User: What surface of its target, an HTH hxlR-type domain-containing protein, does this minibinder cover?

Target sequence: MPQTGEKPHQSMLSVPADCATRAVLGHVTNKWGTLILLALWGGTLRWNELRRALDGVSEKMLSQCLQSLISDGFILREQKPTMPPHVEYSLTKVGREITELLVPLFERIAFHTGELTELTPPTENSPSPHHTND

Starting binder: SMLILAQAISALLVARYFKVHGDDRGTDRLLRRLRRLKRRARGAIRGLIALAIKQVEKGEFTPAQREFGRRAYERAARRRARQ

Structure prediction before any mutation:
């Protein structure tokens, strides 16, 4: 339950109370939404390629997450006139822009966690795994 | 895990840079790293790495992907210089 229900006066960097903005942020940052965007950042994929790349996702969950990102304007769904017809998914321009912000975030996090590993030594009673200098 | 994914993304971007510039040794090195990360990964992260390997091997990249690869290569080079 929120404290008073009212935020202090657009406190500076607070996210706007726009429910659409919050919903879109949630679609991008949930596990499957992020992974879908990263998969499509490598190029256009068909449904089965995306499902195989996202091993562990249910077909229902994949469909729901794709639909959310399509509705947000980040993914383009195209039915191609082949024999038989098939559906392709790709990033829109805005979808690419959003995904490109996620990539350096992951890189910075990976760098940071590598530093944390060096500052917090592993269990000191494991000399064998460190024969070779890393 | 998310660490493996982040490491794979970094390797992919540098591999794209090498592939675009015809550096076959650099590309092979990063493909070997991606394959090692794939073996450690599970589930969706393993699938994303497999997809990344195919994209590097195919070598078709948009201008935006090339630019991000260049920036990732420069970041990796700065990290090595600090080693």
């Amino acid at each position: 339950m929120p404290q008073t229900g009212e935020k202090p006066h657009q406190s500076m960097l607070s996210v706007p109370a726009d429910c659409a903005t919050r919903a879109v942020l949630g679609h991008v940052t949930n596990k499957w939404g992020t992974l879908i965007l990263l998969a499509l950042w490598g190029g256009t994929l068909r449904w089965n390629e995306l499902r195989r790349a996202l091993d562990g996702v249910s077909e229902k969950m994949l469909s729901q997450c794709l639909q959310s990102l399509i509705s947000d304007g980040f993914i383009l769904r195209e039915q191609k006139p082949t024999m038989p017809p098939h559906v392709e998914y790709s990033l829109t321009k805005v979808g690419r822009e959003i995904t490109e912000l996620l990539v350096p975030l992951f890189e910075r996090i990976a760098f940071h966690t590598g530093e944390l590993t060096e500052l917090t030594p592993p269990t000191e009673n494991s000399p064998s795994p460190h024969h070779t200098n890393d | 895990s998310m660490l493996i994914l982040a490491q794979a993304i970094s390797a992919l971007l540098v591999a794209r840079y090498f592939k675009v510039h015809g550096d076959d040794r650099g590309t092979d090195r990063l493909l070997r790293r991606l394959r090692r990360l794939k073996r450690r990964a599970r589930g969706a992260i393993r699938g994303l790495i497999a997809l990344a390997i195919k994209q590097v091997e195919k070598g078709e990249f948009t201008p935006a992907q090339r630019e991000f690869g260049r920036r990732a290569y420069e970041r990796a080079a700065r990290r090595r210089a600090r080693q």

Reply: It covers a largely helical, hydrophobic surface. Binder helix 1 lies against the target's Leu38, Trp41, Val103 and Phe106, while helix 3 covers Trp32, Leu35, Ala39 and Leu54. Helix 4 reaches a more polar stretch that includes the target's Glu100 and Glu107. Structures and outcomes here are computed, not measured, and reflect how a structure prediction model rates each variant's interface.

User: The first round puts isoleucine in place of the binder's Leu13. What happens?

Reply: By the model, binding is about as likely as before, so the start remains the working design. Leu13 rests against the target's Trp41 and Val103. The variant cannot be placed reliably, leaving isoleucine's contacts unknown.

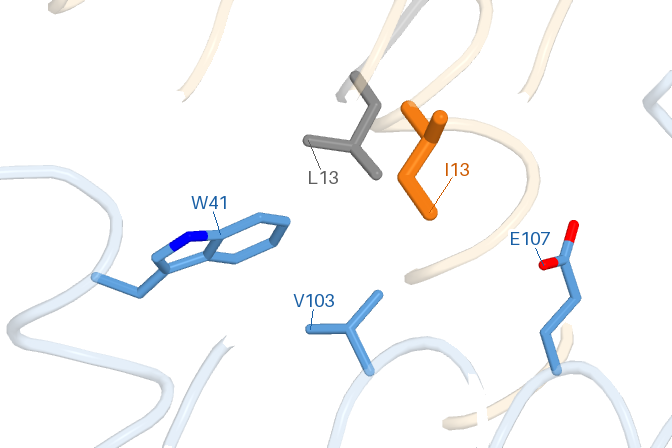
Isoleucine (orange) in place of Leu13 (gray), with the target's Trp41, Val103 and Glu107 in blue. These views use one predicted model apiece and draw its polar contacts as dashes; a bond that most other predictions lack is treated as absent in the text.

User: What about asparagine in place of Ala72, in helix 4?

Reply: The predicted chance of binding hardly moves, and alanine stays. It only grazes the target's Glu107, and asparagine finds no lasting partner as the binder shifts.

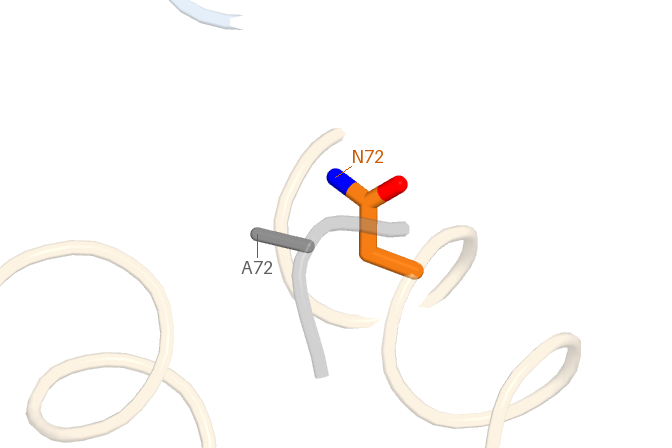
Asparagine in place of Ala72, with the old binder laid onto the new pose.

User: And arginine in place of Gln7 with alanine in place of Ser10, both in helix 1?

Reply: This variant is far more likely to bind, by the model, and becomes the working design. Gln7 has no stable partner, whereas arginine forms a salt bridge with the target's Glu115. Ala10 brushes the target's Glu107, as serine does, plus Leu116 and Leu119. The binder also shifts, bringing its Leu5 against the target's Phe106. Charge pairing may help, but neither edit can be credited alone.

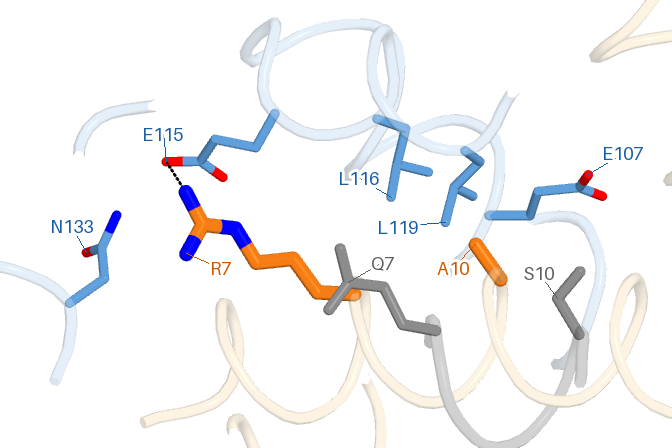
Arginine in place of Gln7 and alanine in place of Ser10, near the target's Glu107, Glu115, Leu116 and Leu119.

User: How does alanine in place of Leu48 fare?

Reply: Binding becomes much less likely, by the model, so leucine stays. From helix 3 it nestles against the target's Leu35, Leu38 and Ala39. The variant has no dependable pose, but a methyl group is probably too short to fill that hydrophobic patch.

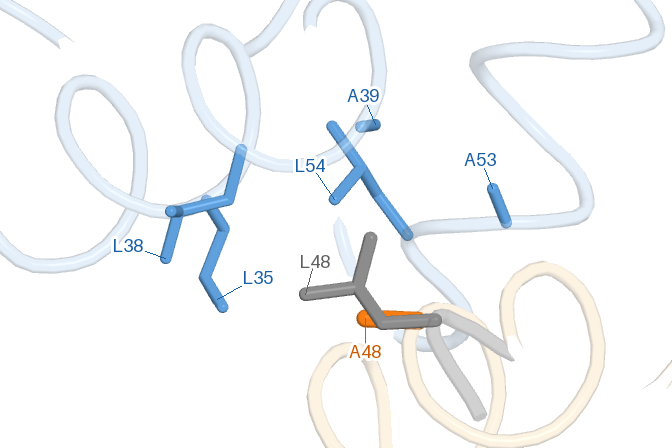
Alanine in place of Leu48, beside the target's Leu35, Leu38 and Ala39.

User: What does valine in place of Ala76 do?

Reply: It leaves the design less likely to bind, by the model, and is dropped. Alanine, in helix 4, lightly touches the target's Thr120, while valine holds no contact in a shifted pose. So faint a contact does not explain the decline.

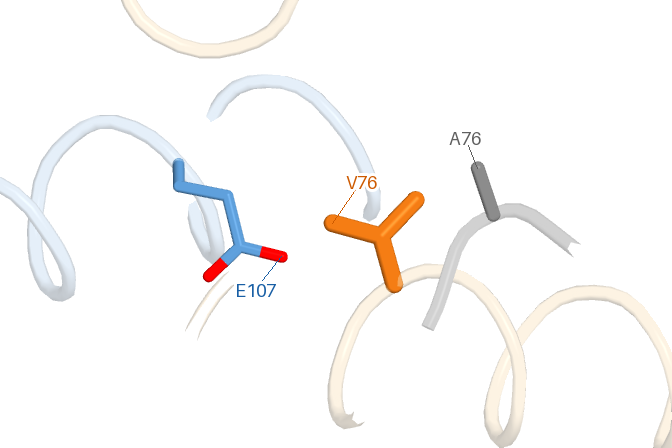
Valine in place of Ala76, with the target's Glu107.

User: This round has arginine in place of Glu57 and leucine in place of Phe68. What follows?

Reply: The model finds binding far more likely, and both edits carry forward. Position 57, in helix 3, has no steady partner either way. In helix 4, leucine meets the same target residues as phenylalanine: Trp41, Glu100 and Pro104. Elsewhere, the binder's Leu5, Ile9 and Ala10 gain packing against the target's Leu38, Val103 and Glu107, respectively. Helix 1 may be settling closer, though which edit is responsible is unknown.

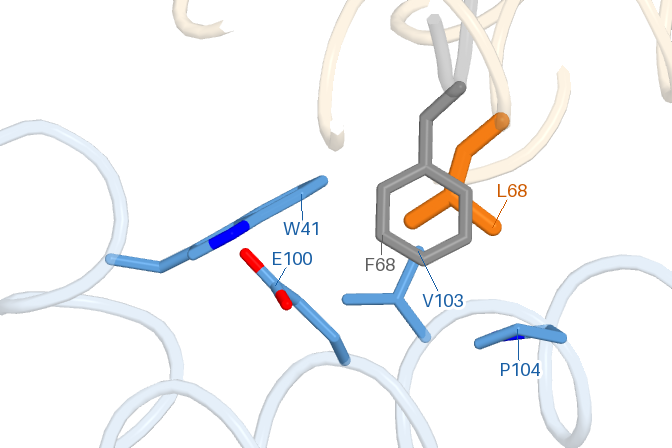
Leucine in place of Phe68, with the target's Trp41, Glu100, Val103 and Pro104.

User: And glutamate in place of Val14, in helix 1?

Reply: That design is far less likely to bind, by the model, and is set aside. Valine leans on the target's Leu119, but glutamate finds no stable contact. The binder shifts, and its Leu13 and Phe18 lose the target's Trp41 and Pro121. A charge probably suits this nonpolar neighbor poorly.

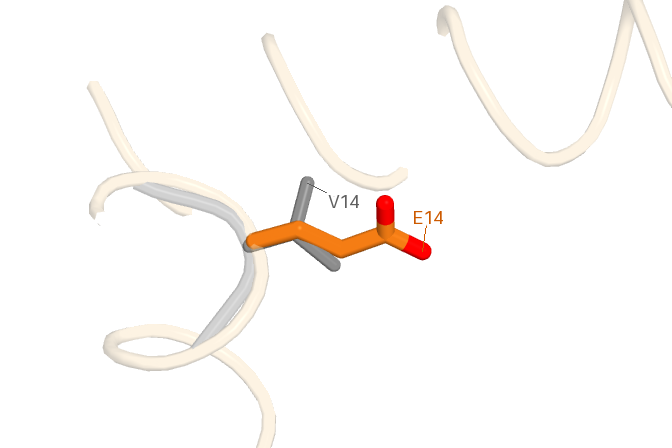
Glutamate in place of Val14, with the old binder laid onto the new pose.

User: What comes of tryptophan in place of Leu51, in helix 3?

Reply: Predicted binding is much less likely, so leucine remains. It fits against the target's Ala39, Leu45 and Ala53. Tryptophan keeps Leu45 and Ala53 and hydrogen-bonds to Ala39's backbone, but the binder's Leu48 loses the target's Leu35 and Leu54. The bulky ring seems to disturb neighboring packing more than new contacts can offset.

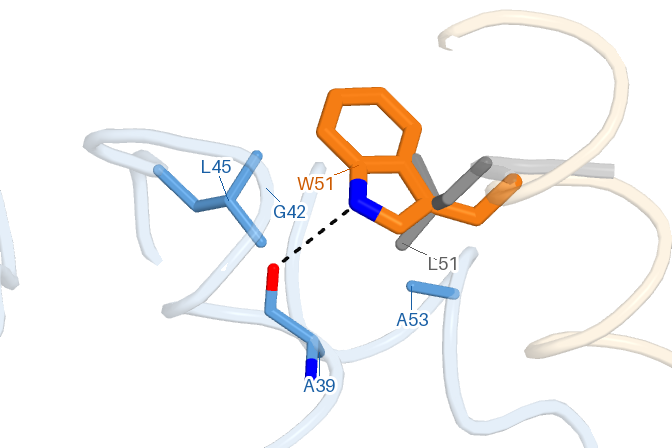
Tryptophan in place of Leu51, among the target's Ala39, Gly42, Leu45 and Ala53.

User: How about valine in place of Ala44, in the same helix?

Reply: By the model, it is far less likely to bind, and alanine is kept. Both residues touch the target's Trp32 and Leu54 and share a backbone hydrogen bond with its Asp55. Valine adds the target's Leu35, while the binder's Leu48 loses the target's Leu38. Crowding is plausible, though these small changes hardly explain so large a fall.

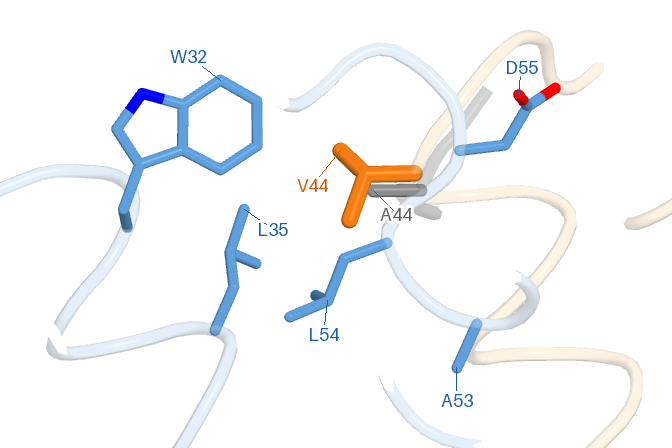
Valine in place of Ala44, with the target's Trp32, Leu35, Leu54 and Asp55.

User: And phenylalanine in place of Gly47?

Reply: The modelled likelihood of binding drops sharply, so glycine stays. It skims the target's Ala53 from helix 3. The variant cannot be positioned with confidence, and there may simply be no room for a ring.

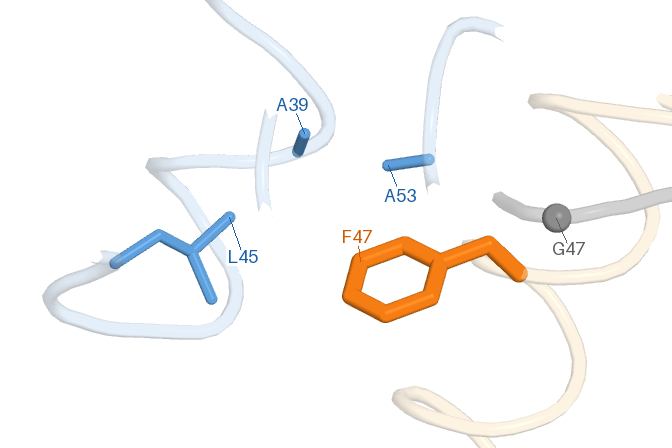
Phenylalanine in place of Gly47, near the target's Ala39, Leu45 and Ala53.

User: What happens with aspartate in place of Leu5, in helix 1?

Reply: The model makes it much less likely to bind, and the working design stands. Leucine lies against the target's Leu38 and Phe106. No reliable pose emerges with aspartate, whose charge would presumably be costly to bury there.

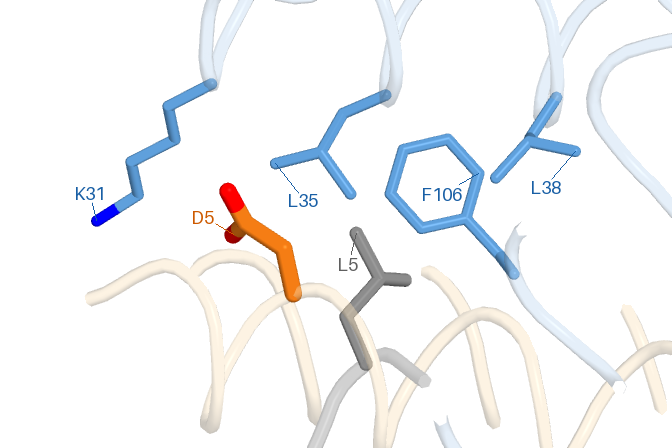
Aspartate in place of Leu5, with the target's Lys31, Leu35, Leu38 and Phe106.

User: What about serine in place of Ala64, in helix 4?

Reply: Binding is more likely, by the model, and serine joins the working design. Alanine scarcely reaches the target's Glu100, whereas serine hydrogen-bonds to it, a likely source of the gain. The binder's Arg29 also picks up a hydrogen bond to the backbone of the target's Glu118.

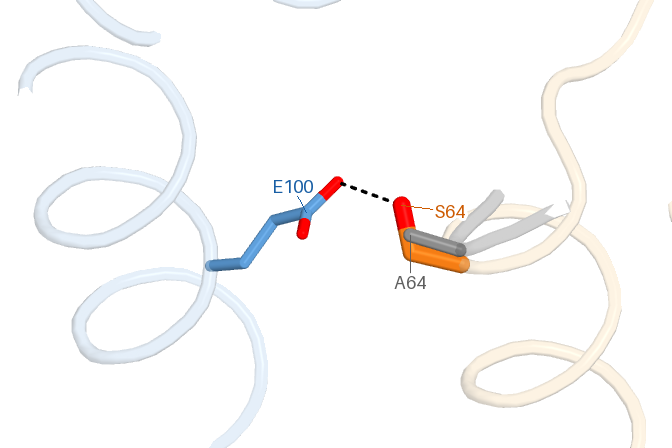
Serine in place of Ala64, beside the target's Glu100.

User: This round combines leucine in place of Arg75 with arginine in place of Ala77. How does it go?

Reply: The pair is less likely to bind, by the model, and neither helix 4 edit is kept. Arg75 forms a salt bridge with the target's Glu107 and touches its Phe111 and like-charged Arg108. Leucine retains only Phe111, and position 77 grazes the target's Thr120 either way. The lost bridge is a reasonable suspect, but the edits are not separated.

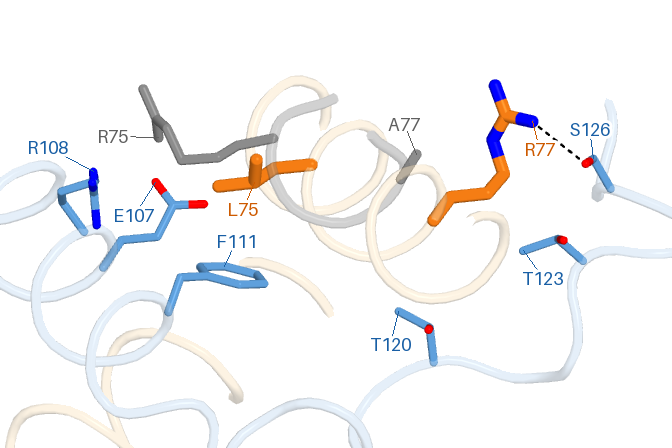
Leucine in place of Arg75 and arginine in place of Ala77, with the target's Glu107, Arg108, Phe111 and Thr120.

User: And leucine in place of Ala77?

Reply: It is about equally likely to bind, by the model, so alanine remains. Either side chain just brushes the target's Thr120, suggesting that this position contributes little.

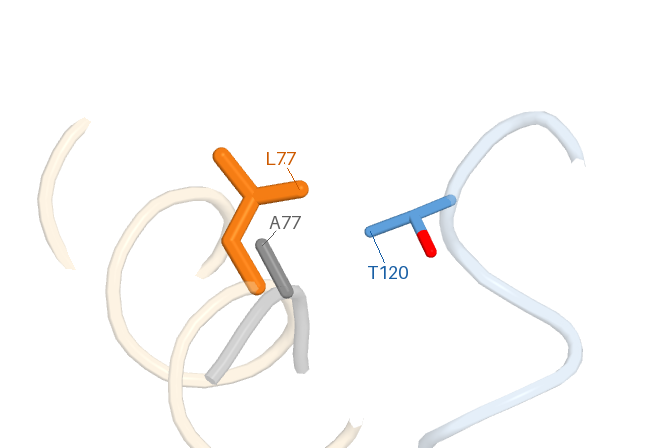
Leucine in place of Ala77, near the target's Thr120.

User: What of glutamate in place of Leu5 with threonine in place of Val14?

Reply: Together they make binding far less likely, by the model, and both are discarded. The original residues cover the target's Leu38, Phe106 and Leu119, and the variant's placement is uncertain. Both edits bring polarity to hydrophobic contacts, so either could be responsible.

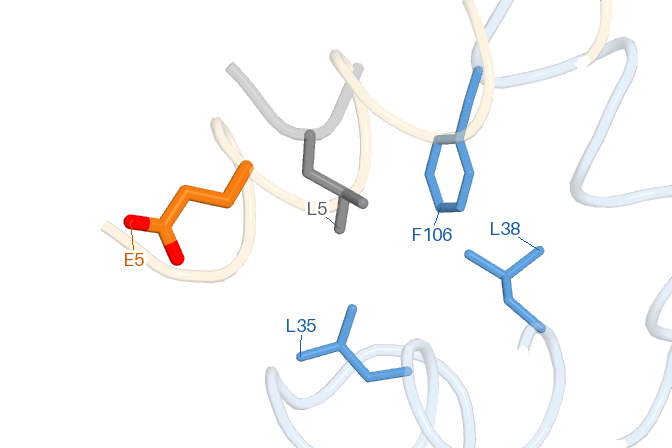
Glutamate in place of Leu5, with the target's Leu35, Leu38 and Phe106.

User: How does isoleucine in place of Arg16, in helix 1, turn out?

Reply: The design is more likely to bind, by the model, and the edit is kept. Arginine lies against the target's Trp41. Isoleucine hardly touches that ring, but the binder's Leu12 now packs against it. This nonpolar contact may outweigh the polar links that the binder's Arg29 and Arg36 lose around the target's Glu118.

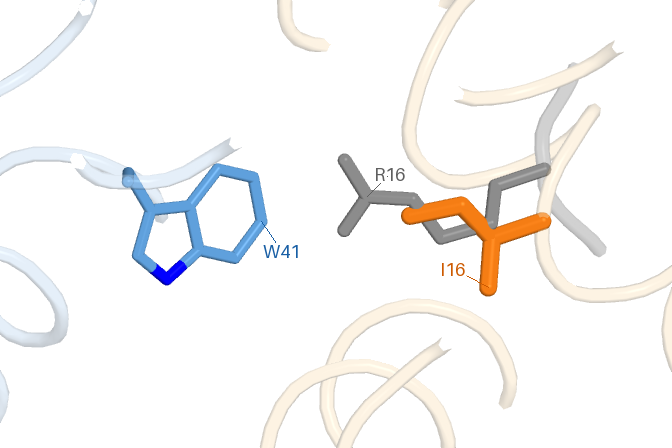
Isoleucine in place of Arg16, beside the target's Trp41.

User: Which design is best overall?

Reply: The current working design, which has a confidently predicted interface and is far more likely to bind than the start, by the model. It carries Arg7, Ala10, Ile16, Arg57, Ser64 and Leu68.

Final binder: SMLILARAIAALLVAIYFKVHGDDRGTDRLLRRLRRLKRRARGAIRGLIALAIKQVRKGEFTPSQRELGRRAYERAARRRARQ

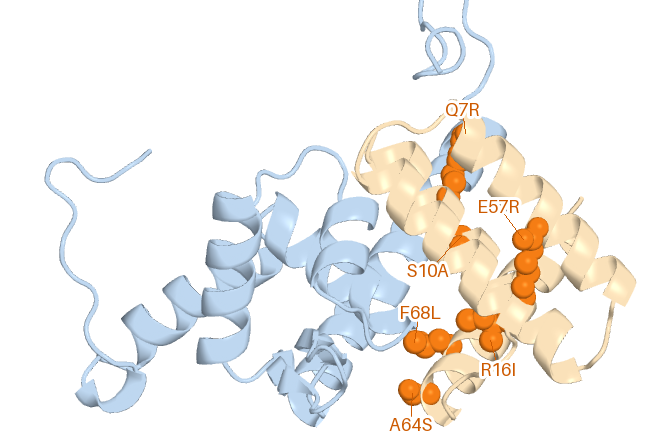
The final complex, with the target pale blue, the binder pale orange and the changed side chains as orange spheres.

User: What does this target want from a binder?

Reply: The predictions favor a closely fitted hydrophobic center. In binder helix 1, Leu5, Ile9, Leu12 and Leu13 cover the target's Leu38, Trp41, Val103 and Phe106. Helix 3 does best with leucines at 48 and 51 and small residues at 44 and 47. In helix 4, Leu68 and Gln65 meet the target's Trp41, while a hydrogen-bond donor at 64 and arginine at 75 suit the target's Glu100 and Glu107. The new residues at binder positions 7, 10, 57 and 68 are supported only as paired edits.

The predictions argue against negative charge at binder positions 5 and 14, shrinking Leu48, and adding bulk at 44, 47, 51 or 76, even when the larger side chain makes a new contact.